# Mutations in a minibinder against UPF0102 protein CLV89_10665

The target was UPF0102 protein CLV89_10665, from Alphaproteobacteria.

Target sequence: MGQGGSERGRRAHIAGAAAEDVAIRAYLDRGYTLAETRWRCPHGEIDLILRNGAQVIFAEVKSSATRDKAAARITAGQMQRVMASASVFLDGEPQGQLTDVRLDVVLVWGVGEVEILENAYGHG

Starting binder sequence: MIKLYLEKKEKDYLGNPVYQKFYKVRDLKSGKEAFVNAVIFFSDKGLTVMLYNLAKKGKGLDIEVVHLEPDLDSFDDEEIKKKVKESALKFLRR

Predicted structure:
Amino acid sequence: MGQGGSERGRRAHIAGAAAEDVAIRAYLDRGYTLAETRWRCPHGEIDLILRNGAQVIFAEVKSSATRDKAAARITAGQMQRVMASASVFLDGEPQGQLTDVRLDVVLVWGVGEVEILENAYGHG
Amino acid sequence: MIKLYLEKKEKDYLGNPVYQKFYKVRDLKSGKEAFVNAVIFFSDKGLTVMLYNLAKKGKGLDIEVVHLEPDLDSFDDEEIKKKVKESALKFLRR
């Protein structure tokens, strides 16, 4: 049973690092600046960390063939893990754990369609 | 001791309100401090409060989710503060 052969047809959409690049562009176009990508700590990994002035945005990128399938990848457990990892990053910020933060999900689908879901705390 | 340092009212991507309240809680017995990001939003389970209890320097994290009685358009700030303090002290005394 060749696992490689069964996966090729399911990757007809933008994914992985390319999906993250699309998400980064979407934020840059909206005036945010990029702080980190694929940032890691003992509690996990955060796909994107962005800044809007003193505000820090933690973003997770979900990609699939369609918007609805990308949205279906949002889970509450994943969002909680992102916030756990965020606390480690915030220790290095001037305001520490009192830094103004926002948690986003970025949906990427098709060949580069993108939607930023701001304040996506309760979805999944 | 509990002190509110920052709060904001925003909207999620569907236009529903999301509140964040940032507290510092100090346990007077031990002198330890916790930071709490209380995220408050309304769902089909009523008022939901997600409490992110964070110790300094990544020494610990605890996430507590509280579902309060359904009043879909309001909450009592003092009840939130009480829940925050209780959760933070439990976390610090582990």

All structures and outcomes here were predicted by computer, and none was confirmed by experiment.

## Trial 1: Y13T

The Y13T variant was expected to bind more weakly than the starting design, which remained the running best. Binder Tyr13, in a loop, had rested against target Leu117 and His123 and shared a backbone hydrogen bond with target Glu118. With threonine, the binder could not be placed reliably, perhaps because the short side chain could not replace the ring's packing.

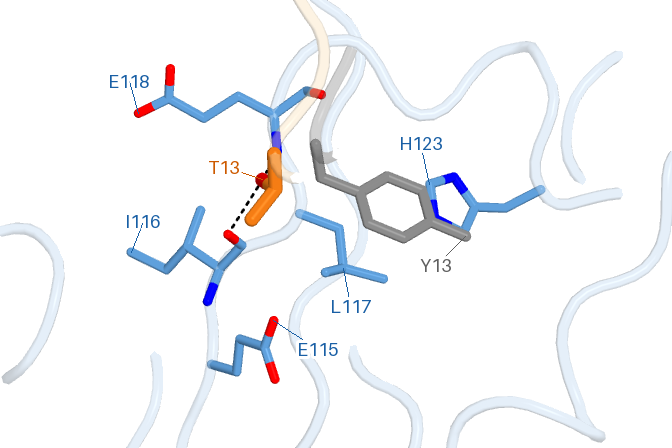
Y13T, with the old side chain in gray, the new one in orange and target residues, including Leu117, Glu118 and His123, in blue. Each close-up shows one of several predicted models, with close polar atoms joined by dashes; the text counts only contacts that most of the models share.

## Trial 2: F22K

Predicted affinity after F22K stood above that of the running best. On binder strand 2, Phe22 had packed against target Val101. Lysine instead lay along target Leu98 and hydrogen-bonded to the backbone of target Gln97 and Thr99, whose carbonyl oxygens probably suited its amine. Elsewhere, binder Val18 and Phe41 replaced Gln20 against target Tyr121, and binder Asp12 lost a hydrogen bond to target His123. F22K was carried forward.

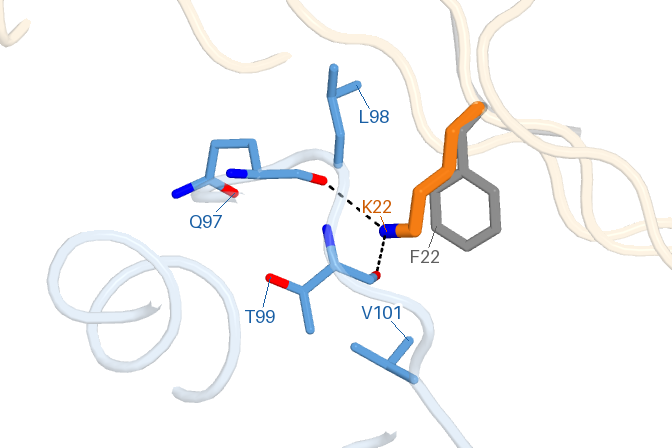
F22K with target Gln97, Leu98, Thr99 and Val101.

## Trial 3: H67P

In terms of predicted binding, H67P was neither a clear gain nor a clear loss. Neither residue at this position on binder strand 5 made a lasting target contact, which may explain why even proline was tolerated. Binder Gln20 gained a hydrogen bond to target Asp100 without evident benefit, and the mutation was not kept.

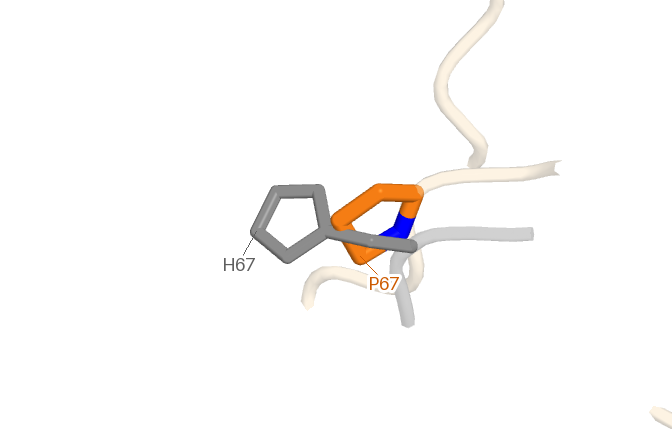
H67P, with no target residue near enough to be drawn.

## Trial 4: Y13F+D71K

Following Y13F+D71K, the target was predicted to be bound less well than by the running best. Binder Phe13 preserved the ring's packing and the backbone bond, but lacked the hydrogen bond that Tyr13 by then made to target His123. Binder loop position 71 had no stable target contact before or after. The missing hydroxyl was a plausible cause, though the charge reversal could not be excluded. Both mutations were dropped.

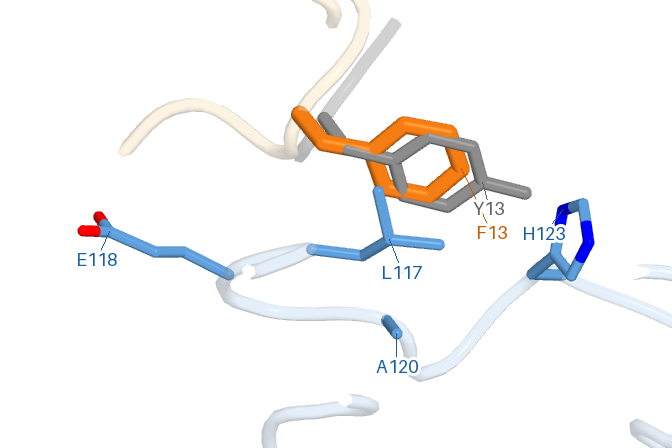
Y13F with target Leu117, Glu118, Ala120 and His123.

## Trial 5: E10H+F35Y

When E10H+F35Y was introduced, the modelled complex was far weaker, and the pair was discarded. Glu10 on binder strand 1 had hydrogen-bonded to target Asn119, while Phe35 on binder strand 3 had covered target Gln97 and Leu98. The variant's placement was too uncertain to show its contacts or which change mattered.

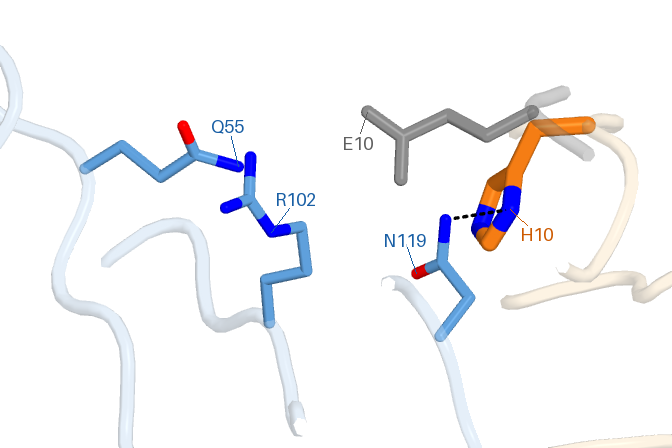
E10H with target Gln55, Arg102 and Asn119.

## Trial 6: Y13F+V39T

For predicted binding, Y13F+V39T was strongly detrimental, and the running best stood. Binder position 13 again lost its hydroxyl, while Val39 on binder strand 3, which had touched target Tyr121, became a polar residue of similar shape. No dependable arrangement emerged. The larger loss than in trial 4 suggested that a hydroxyl at position 39 suited the target's aromatic ring poorly.

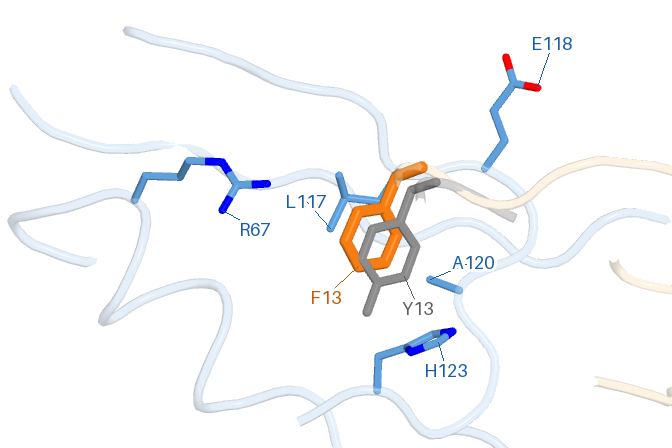
Y13F with target Arg67, Leu117, Glu118, Ala120 and His123.

## Trial 7: L54Q

The L54Q variant was expected to bind about as tightly as the running best and was not retained. On binder strand 4, glutamine kept leucine's contact with target Gln97 and added a hydrogen bond to target Asp91. That bond may only have repaid the cost of taking both polar groups away from water.

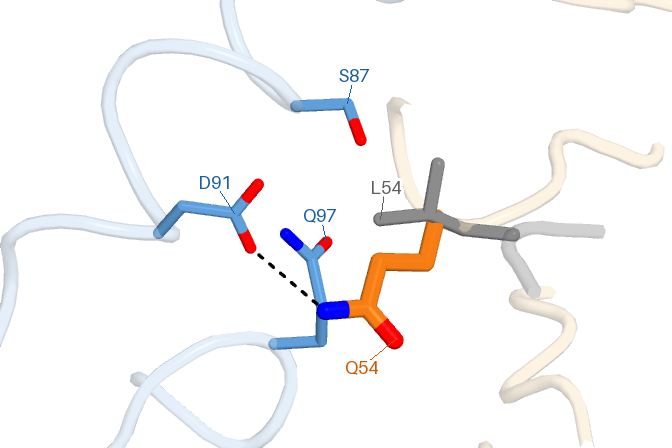
L54Q with target Ser87, Asp91 and Gln97.

## Trial 8: D12Q+F41S

Computed affinity after D12Q+F41S fell far below that of the running best, so neither was kept. Asp12 on binder strand 1 had leaned on target Asn119, and Phe41 on binder strand 3 on target Tyr121 and Gly122. The variant had no trustworthy binding position. Serine probably could not fill the space left by the ring, but its effect was not separated from that of D12Q.

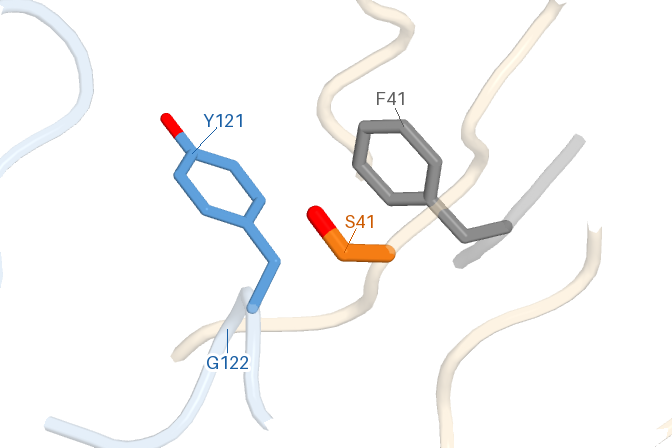
F41S with target Tyr121 and Gly122.

## Trial 9: L6K+L54I

In terms of modelled binding, L6K+L54I was an improvement over the running best. On binder strand 1, Leu6 had only grazed target Leu98, whereas lysine hydrogen-bonded to that residue's backbone and to target Gln95. Binder position 54 lost its contact with target Gln97, binder Leu61 gained one with target His43, and binder Lys8 stopped packing against target Asp100. Another donor facing this target loop seemed the likeliest benefit, although neither mutation was tested alone. Both were carried forward with F22K.

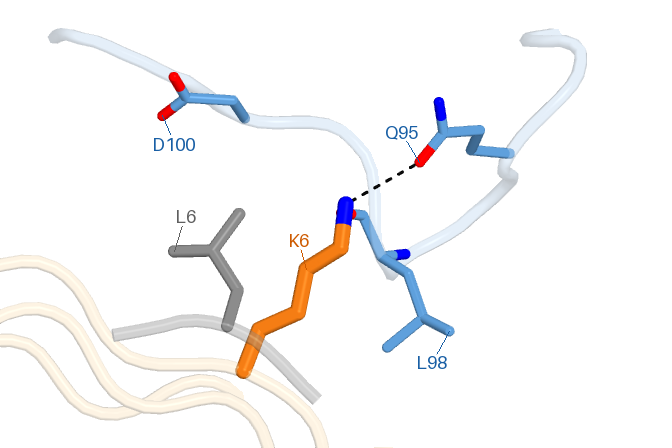
L6K with target Gln95, Leu98 and Asp100.

## Trial 10: Y13F+V39M

Following Y13F+V39M, the target was expected to be held less tightly, and the running best was unchanged. Binder Met39 touched target Tyr121 as valine had, while binder Phe13 packed against target His123 without hydrogen-bonding to it. Recurring losses with Y13F pointed to the hydroxyl, though a second mutation was present each time.

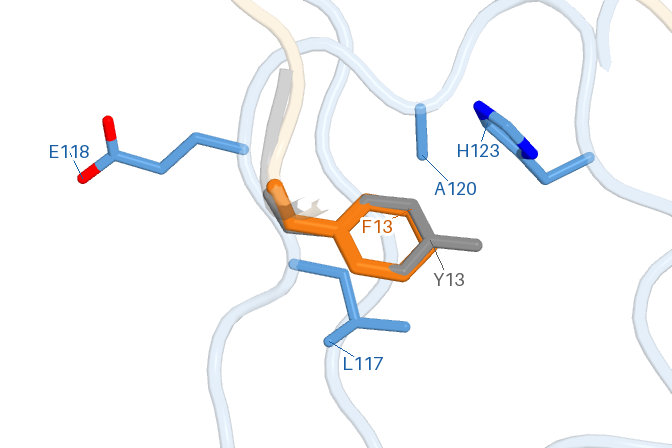
Y13F beside target Leu117, Glu118, Ala120 and His123.

## Trial 11: Y5N+K22R

With Y5N+K22R introduced, the predicted complex was much weaker, and both were dropped. On binder strand 1, Asn5 lost tyrosine's faint contact with target Leu98. Binder Arg22 bonded to the target backbone at Leu98 instead of Gln97 and Thr99. Binder Lys6 also lost its hydrogen bonds, and binder Phe35 left target Gln97. The bulkier arginine may have displaced Lys6, or asparagine may have unsettled their strand pair.

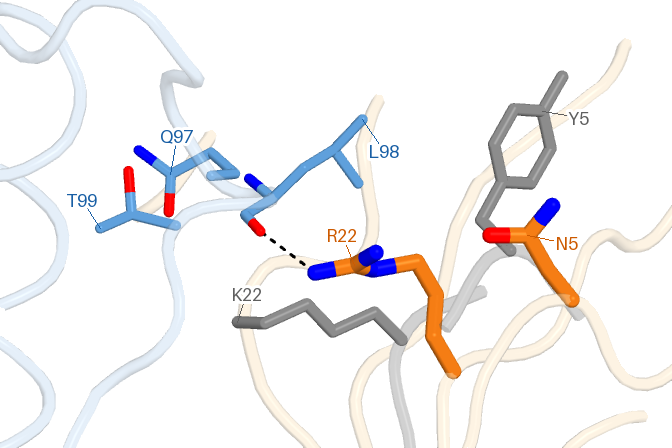
K22R and Y5N with target Gln97, Leu98 and Thr99.

## Trial 12: K8I+K22E

For computed binding, K8I+K22E was highly detrimental and was rejected. Ile8 on binder strand 1 gave up lysine's salt bridge to target Asp100. Binder Glu22, unable to donate hydrogen bonds to the target's backbone carbonyls, merely brushed target Leu98, and binder Lys6 lost its bond to target Gln95. The shift toward negative charge probably suited this acidic, carbonyl-rich loop poorly, though each mutation's share was unknown.

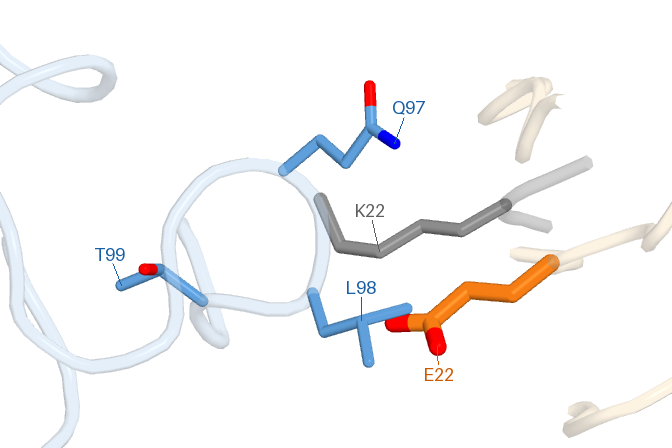
K22E with target Gln97, Leu98 and Thr99.

## Trial 13: E10L+Y13K

The E10L+Y13K variant was expected to bind far more weakly than the running best and was set aside. Binder Leu10 still touched target Asn119 but could not hydrogen-bond to it. Binder Lys13 reached only target Leu117, losing the target contacts at Glu118, Ala120 and His123. Together, the changes probably loosened the hold on the target's C-terminal segment.

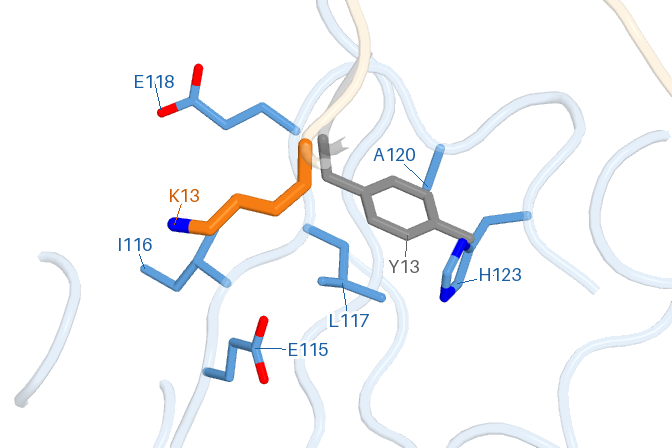
Y13K with target Leu117, Glu118, Ala120 and His123.

## Trial 14: L61Q

Predicted affinity after L61Q stood roughly level with that of the running best, and leucine was retained. On binder strand 5, Leu61 had sat against target His43 and Val88, while glutamine only skimmed target His43 and Ser87. The lost packing apparently contributed little.

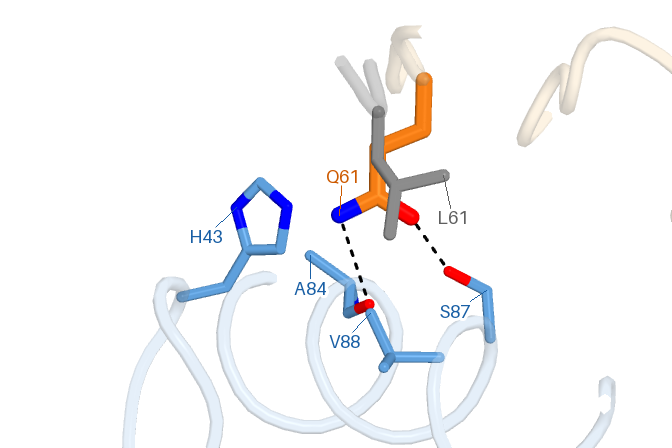
L61Q with target His43, Ala84, Ser87 and Val88.

## Trial 15: N37Y

In terms of predicted binding, N37Y was a step backward and was not kept. Asn37 on binder strand 3 had scarcely reached target Gln97. Tyrosine pressed against target Met83 and Val101 and hydrogen-bonded to target Tyr121. However, binder Gln20 lost its bond to the backbone of target Val101, and binder Met50 and Ile63 lost contact with target Met83 and Ala84, respectively. The large ring may have wedged the surfaces apart.

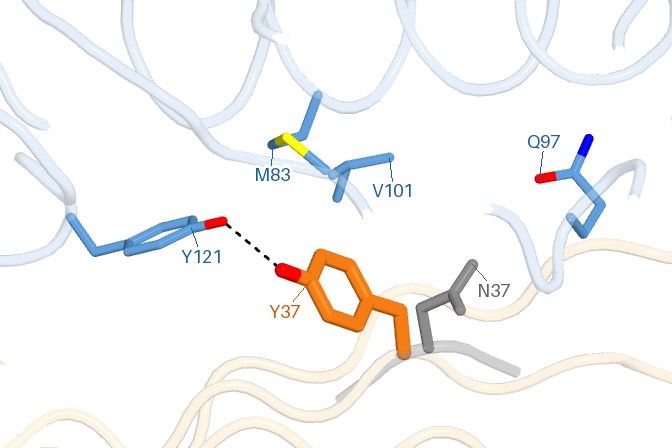
N37Y with target Met83, Gln97, Val101 and Tyr121.

## Trial 16: K6S+Y13N

Following K6S+Y13N, the target was predicted to be bound far less well than by the running best, which stayed in place. The complex could not be modelled with confidence. Binder Ser6 was probably too short to reach target Gln95 and Leu98 as lysine had, and binder Asn13 lacked the ring that had covered target Leu117 and Ala120.

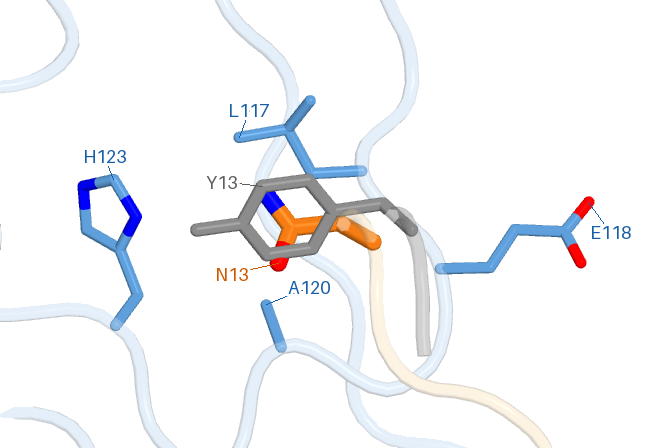
Y13N, laid onto the earlier design's pose, with target Leu117, Glu118, Ala120 and His123.

## Trial 17: Y5L+Y52G

When Y5L+Y52G was introduced, the modelled complex was tighter, and both were kept. Binder Leu5 settled against target Leu98, which tyrosine had hardly reached. On binder strand 4, Gly52 gave up most of tyrosine's contact with target Met83. Binder Lys6 and Lys22 lost their bonds to target Gln95 and Thr99, respectively. Better nonpolar fit or relief of crowding may have helped, but the contacts did not clearly explain the gain.

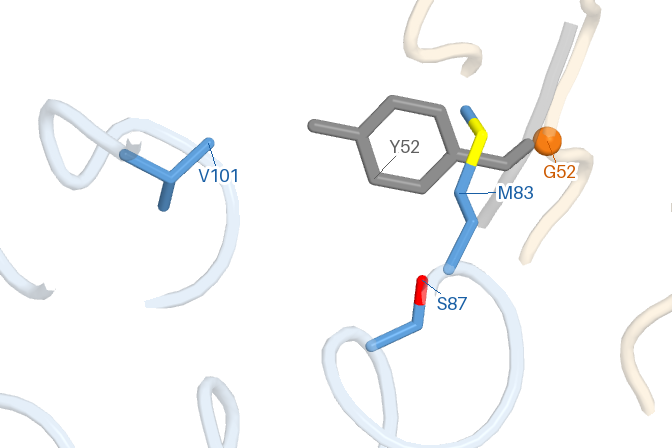
Y52G with target Met83, Ser87 and Val101.

## Final design: Y5L+L6K+F22K+Y52G+L54I

The trial 17 variant was the best overall. It had a confidently modelled interface and was predicted to bind far better than the starting design.

Final binder sequence: MIKLLKEKKEKDYLGNPVYQKKYKVRDLKSGKEAFVNAVIFFSDKGLTVMLGNIAKKGKGLDIEVVHLEPDLDSFDDEEIKKKVKESALKFLRR

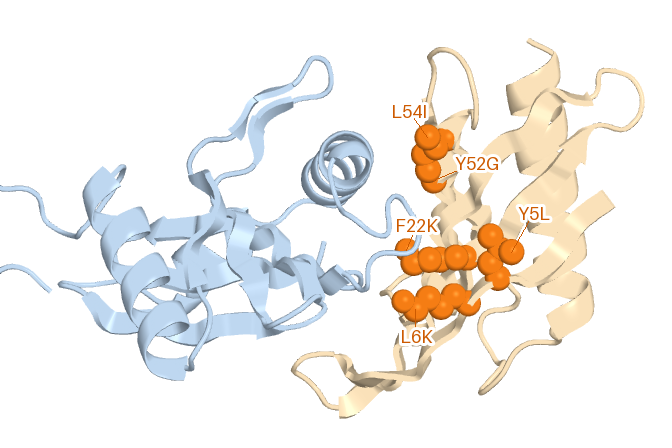
The final complex, with the target in pale blue, the binder in pale orange and side chains that differ from the start as orange spheres.

## What the predictions favored

Facing the target loop from Gln97 to Asp100, the predictions favored binder lysines: Lys22 and Lys6 as donors to backbone carbonyls, and Lys8 as the salt-bridge partner of target Asp100. Only Lys22 showed its benefit in isolation. Binder Leu5 and Phe35 supplied nonpolar packing nearby.

Along the target's C-terminal segment, they favored tyrosine at binder position 13, binder Glu10 beside target Asn119, and nonpolar binder Val39 and Phe41 against target Tyr121, although most of this evidence came from paired mutations. Binder Met50, Ile54, Leu61, Ile63 and Val65 covered the target helix from Gln80 to Ser87, with glutamine tolerated at binder positions 54 and 61.

The predictions argued against replacing binder Tyr13 or adding a bulky ring at binder position 37. With less certainty about the individual mutations, they also disfavored arginine or glutamate at binder position 22, removal of the other loop-facing lysines, and small polar side chains against target Tyr121.